The target was a general stress protein from Bacillales.

Target sequence: MQRIKTGEEWGKIVKQSKDQPILLLKFSMTCISSISALNEFKALNTNLLKYLVIVQMERDVSNSIEKELGVKHESPQFLILLNGKGIWQATHYKIKRTLLAEAIHAYVN

Starting nanobody, numbered sequentially along the chain: QLQLVESGGGLVQAGGSMRLSCAASRNFGIGSIGWHRQAPGKQRELVAKILLGRIYYADSVKGRFTISRDNTKNTVYLQMNSLKVEDTAVYYCAAFDIRDISFYWGQGTQVTVSS

All structures and outcomes were computed rather than measured, each effect reflecting how a predictive model rated the interface.

## Variant 1: L52M, I101M

Methionine replaced binder Leu52, which touched target Met29, Gln56 and Met57, and binder Ile101, which lay against target Phe27 and Leu38. Predicted affinity fell, and the starting design remained the baseline. No reliable pose emerged to show which substitution was responsible.

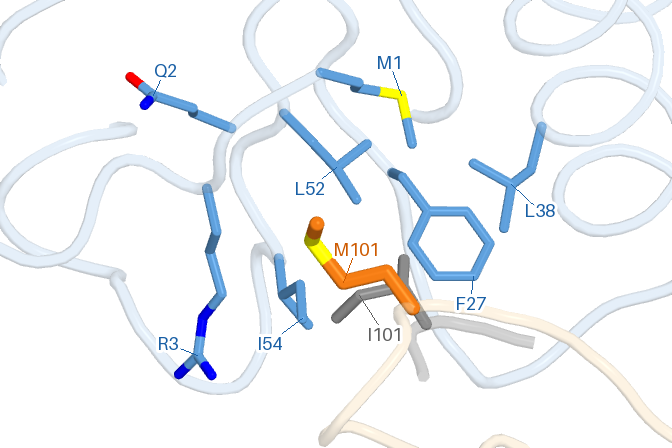
I101M near target Phe27 and Leu38, with the old side chain in gray, the new one in orange and target residues in blue. Dashes in these pictures mark polar contacts in a single prediction; the discussion ignores those that don't recur across predictions.

## Variant 2: L51V, I98V

Two binder residues were shortened to valine: Leu51, which contacted target Met29, Thr30 and Gln56, and Ile98, which contacted target Arg3, Ile54 and Met57. The modelled interaction became stronger, and both substitutions were kept.

Val51 no longer reached Gln56, and Val98 now met Arg3 through a backbone hydrogen bond. Binder Lys49 traded its hydrogen bond to the Thr30 side chain for bonds to the backbone of Met29 and Thr30, while binder Tyr56 settled against Thr30. The smaller side chains may have let the loops sit closer.

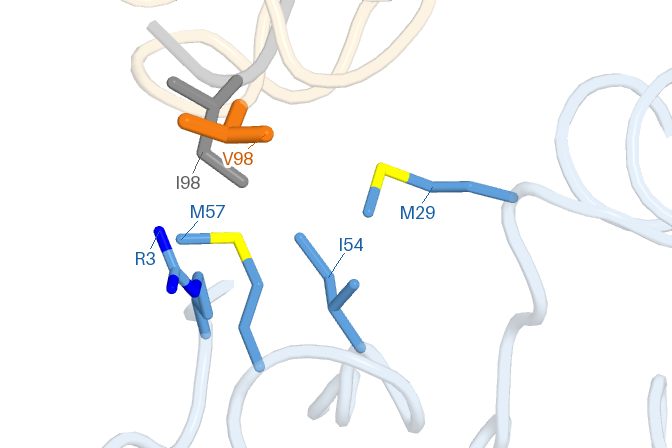
I98V beside target Arg3, Ile54 and Met57.

## Variant 3: G31P, I101F

Binder Gly31, which grazed target Met29, became proline. Binder Ile101, by then against target Met1, Arg3, Leu38 and Leu52, became phenylalanine. Predicted affinity was essentially unchanged, so the baseline stood. Pro31 rested on target Met29 and Met57, but Phe101 lacked the Leu38 contact and binder Lys49 and Val98 lost hydrogen bonding, so gains and losses may have cancelled.

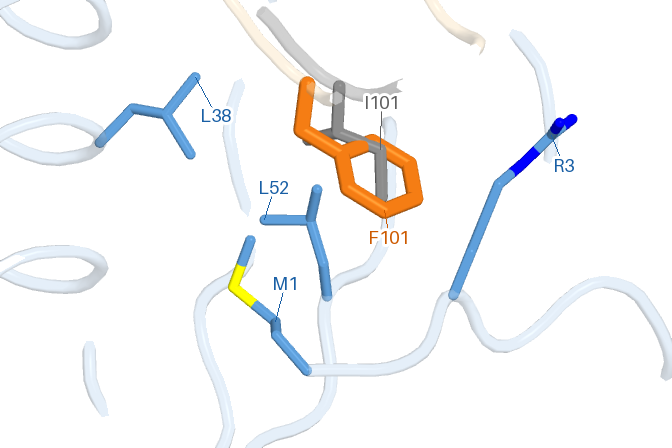
I101F among target Met1, Arg3, Leu38 and Leu52.

## Variant 4: G31S, L52I, F96H

This variant altered binder Gly31, near target Met29; binder Leu52, on target Met29 and Gln56; and binder Phe96, on target Phe27, Met29 and Ile54. It was predicted to bind far more weakly and was discarded. The complex could not be modelled with confidence. Placing a polar histidine on a hydrophobic patch was a plausible cause, although its effect was not isolated.

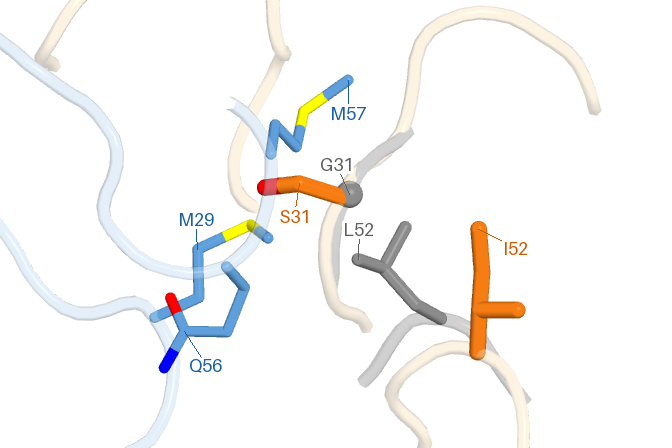
L52I and G31S, overlaid on the baseline pose, near target Met29, Gln56 and Met57.

## Variant 5: D100E, S102Q

Two polar residues in the binder's CDR3 were lengthened: Asp100, which brushed target Lys42, and Ser102, which hydrogen-bonded to it. Predicted affinity rose, making this the baseline. Gln102 preserved the hydrogen bond and Glu100 had no consistent partner, so the contacts did not explain the gain.

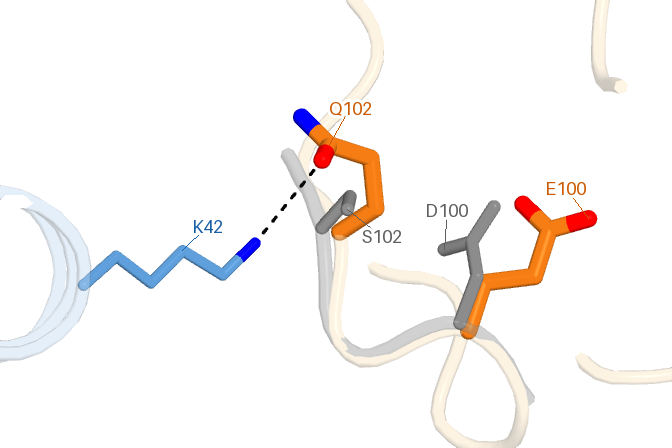
S102Q and D100E beside target Lys42.

## Variant 6: V98Q, I101E

Polar side chains replaced binder Val98, which touched target Ile54 and Met57, and binder Ile101, which touched target Met1, Arg3, Leu38 and Leu52. The modelled interaction weakened, and neither substitution was kept. Gln98 added a hydrogen bond to Arg3 but left Ile54 and Met57, while Glu101 lost Arg3 and Leu38. The new bond apparently could not repay the lost hydrophobic packing.

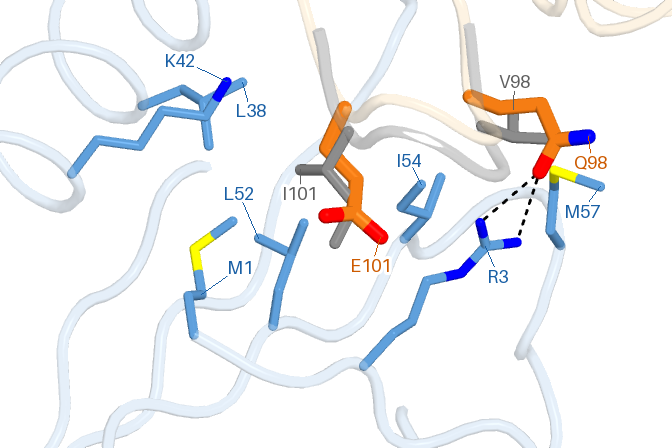
I101E and V98Q with target Arg3, Leu38, Ile54 and Met57.

## Variant 7: F28I, G31T, L52T

Of the binder residues substituted here, Phe28 had no regular target contact, Gly31 skimmed target Met29, and Leu52 lay on target Met29 and Gln56. The variant was predicted to bind more tightly and became the baseline.

Thr31 reached target Met57, Thr52 made only glancing contacts, and Ile28 stayed unengaged. Elsewhere, binder Arg44, Val51 and Phe103 gained contacts with target Ile32, Gln56 and Met29, respectively, although binder Lys49 and Val98 gave up some hydrogen bonding. Shifting bulk from CDR2 to CDR1 may have improved the fit, but no single substitution could be credited.

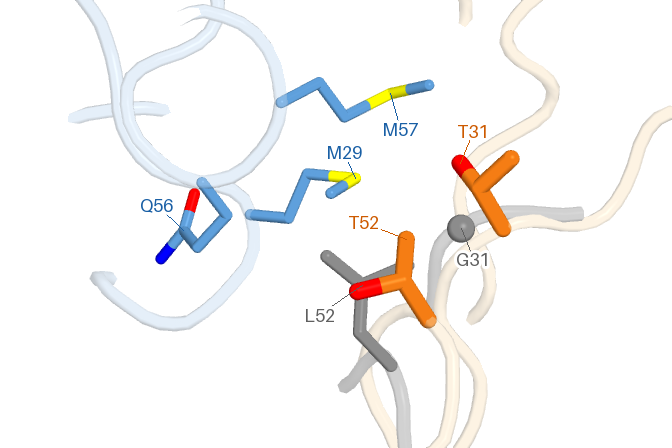
L52T and G31T facing target Met29, Gln56 and Met57.

## Variant 8: F96N

Asparagine replaced binder Phe96, whose ring lay against target Phe27, Met29 and Ile54. Predicted affinity fell sharply, and phenylalanine was retained. No dependable pose was found, suggesting that the ring was a hydrophobic anchor that a small amide could not replace.

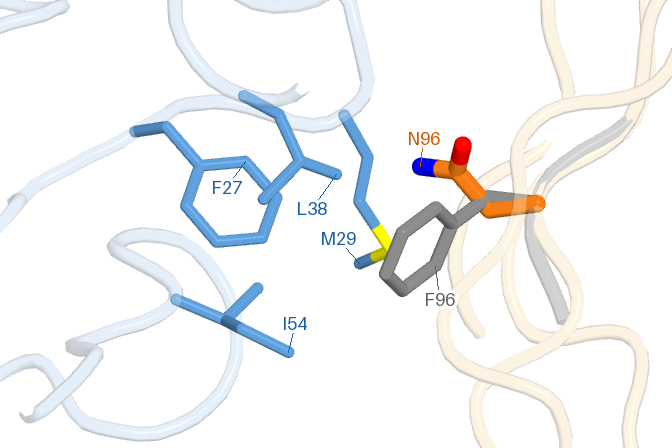
F96N, overlaid on the baseline pose, among target Phe27, Met29, Leu38 and Ile54.

## Variant 9: F96Y

Tyrosine added a hydroxyl to the same binder ring that contacted target Phe27, Met29 and Ile54. The modelled interaction became much weaker, leaving the baseline in place. The nanobody adopted a different pose, with Tyr96 on target Trp88. The original site probably offered the hydroxyl too little room or no hydrogen-bonding partner.

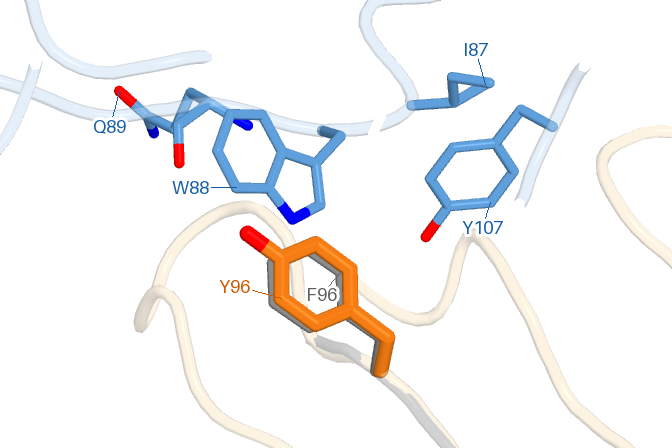
F96Y near target Ile87, Trp88, Gln89 and Tyr107, with the baseline binder overlaid on the variant's pose.

## Variant 10: T52V

Binder Thr52, in marginal contact with target Met29 and Met57, became the similarly shaped valine. Predicted affinity held about level, and threonine stayed. Val52 leaned on Met57, but this nonpolar contact seemed to add little.

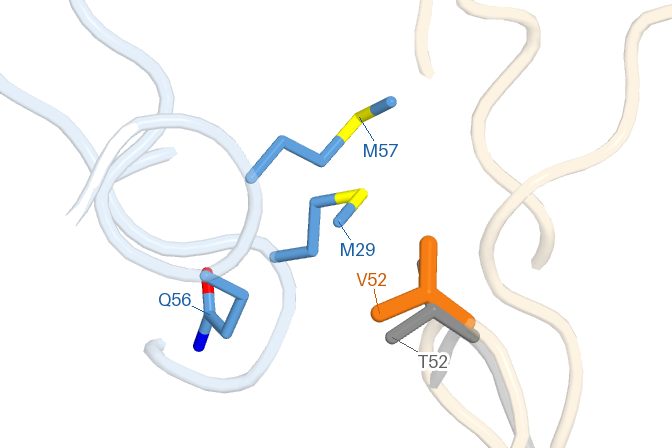
T52V next to target Met29, Gln56 and Met57.

## Variant 11: V98Y

Tyrosine took the place of binder Val98, which rested on target Met57. The result was predicted to bind much more weakly and was set aside. Tyr98 still touched Met57 and formed a backbone hydrogen bond to target Arg3, so the contacts did not account for the loss. The ring may have been too bulky.

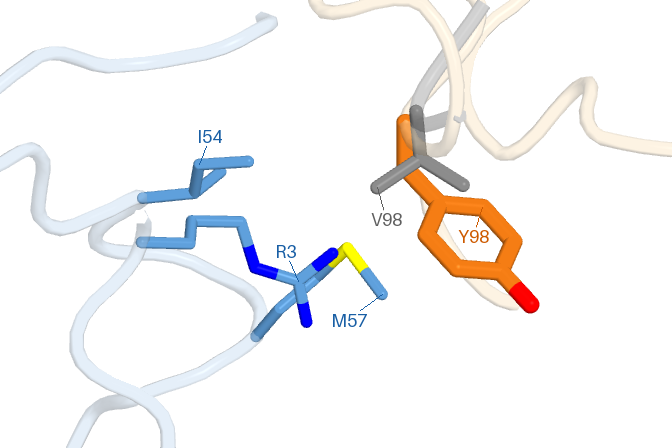
V98Y with target Arg3, Ile54 and Met57.

## Variant 12: T31I, I101E

Binder Thr31, on target Met57, became isoleucine, and binder Ile101, on target Arg3, Leu38, Lys42 and Leu52, became glutamate. A large fall in predicted affinity followed, and both were dropped. Ile31 gained target Met29, but Glu101 lost packing against Leu38 and Lys42, and binder Val98 left Met57. As in variant 6, a carboxylate may have been poorly suited to the leucines despite nearby positive charges, though I101E was never tested alone.

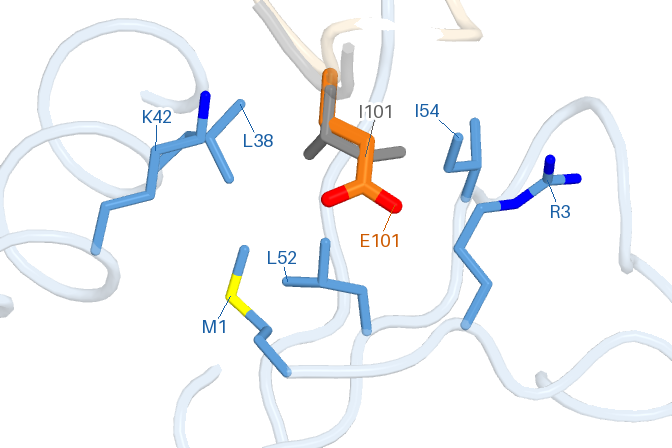
I101E among target Arg3, Leu38, Lys42 and Leu52.

## Variant 13: S32A

Binder Ser32, which touched target Met29 and hydrogen-bonded to its backbone, was trimmed to alanine. The modelled interaction grew stronger, and Ala32 entered the baseline. It kept the Met29 contact without the hydrogen bond. Burying the hydroxyl may have cost more in lost hydration than that bond returned.

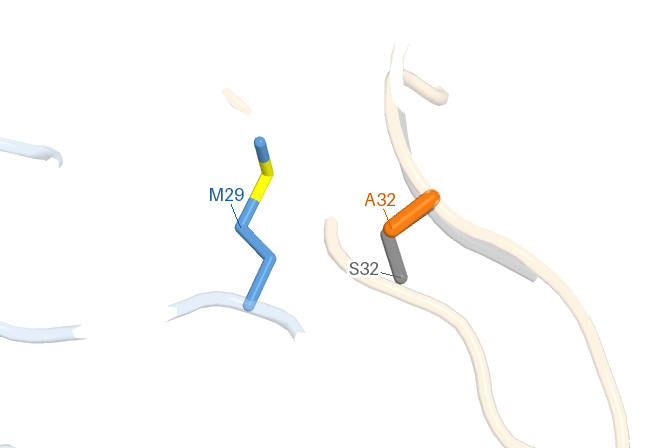
S32A beside target Met29.

## Variant 14: K49W

Tryptophan replaced binder Lys49, a hydrogen-bond donor to the backbone of target Met29. Predicted affinity fell, so lysine remained. Trp49 lay against target Thr30, but the hydrogen bond disappeared, as did the contacts of binder Val51 with Met29 and binder Tyr56 with Thr30. The large indole probably displaced its neighbors.

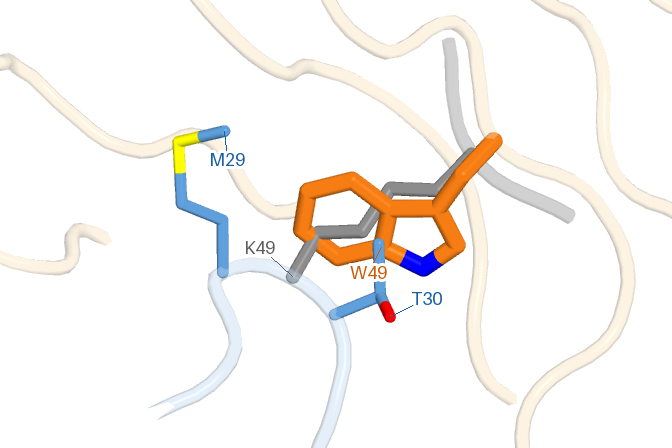
K49W near target Met29 and Thr30.

## Variant 15: F96Q, I101Y

Binder Phe96, on target Phe27, Met29 and Ile54, became glutamine, while binder Ile101, on target Arg3, Leu38, Lys42 and Leu52, became tyrosine. The modelled interaction weakened greatly, and the baseline was unchanged. The pose was uncertain, but the result was consistent with every earlier replacement of Phe96. Tyr101 may also have contributed.

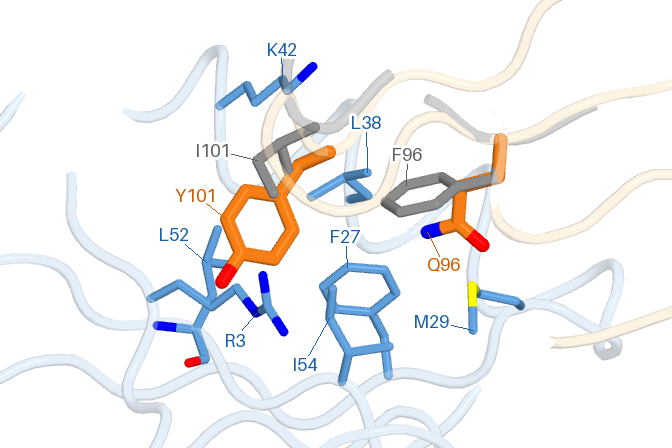
I101Y and F96Q, overlaid on the baseline pose, with target Arg3, Phe27, Met29, Leu38 and Ile54.

## Variant 16: A32F, V51H

Rings were introduced at binder Ala32, which touched target Met29, and binder Val51, which touched target Met29 and Gln56. This variant was predicted to bind far more weakly and was not carried forward. The binder could not be placed reliably. Crowding around Met29 by either ring, or both, was a likely cause.

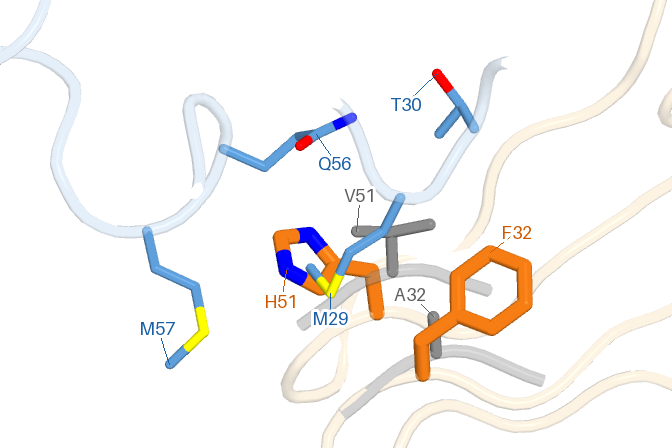
V51H and A32F near target Met29, Thr30, Gln56 and Met57.

## The resulting design

Variant 13 was the best design overall, carrying F28I, G31T, S32A, L51V, L52T, I98V, D100E and S102Q. It was predicted to bind far more tightly than the starting nanobody, although confidence in its modelled interface was only moderate.

Final sequence: QLQLVESGGGLVQAGGSMRLSCAASRNIGITAIGWHRQAPGKQRELVAKIVTGRIYYADSVKGRFTISRDNTKNTVYLQMNSLKVEDTAVYYCAAFDVREIQFYWGQGTQVTVSS

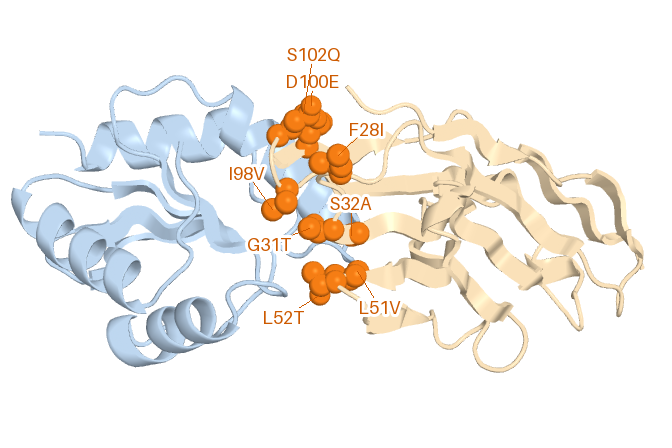
The final complex, with the target in pale blue, the binder in pale orange and side chains that differ from the start as orange spheres.

The predictions favored a hydrophobic CDR3 centered on binder Phe96, which covered target Phe27, Met29 and Ile54 and tolerated none of the replacements tried, even tyrosine. Aliphatic residues served well at binder positions 98 and 101, with valine against target Arg3 and Met57 and isoleucine reaching target Leu38 and Leu52. Binder Phe103 and Trp105, never varied, extended this surface onto the target helix around Ile35.

Around target Met29 and Met57, the predictions preferred compact binder residues such as Thr31, Ala32, Val51 and Thr52. Hydrogen bonds completed the site, from binder Lys49 to the backbone of target Met29, and between target Lys42 and both binder Gln102 and the Ile101 backbone. The changes to avoid were more polar residues at binder position 96 and bulky rings at 49 or 98. On the less direct evidence of combined substitutions, the predictions also disfavored rings at 32 and 51 and glutamate at 101.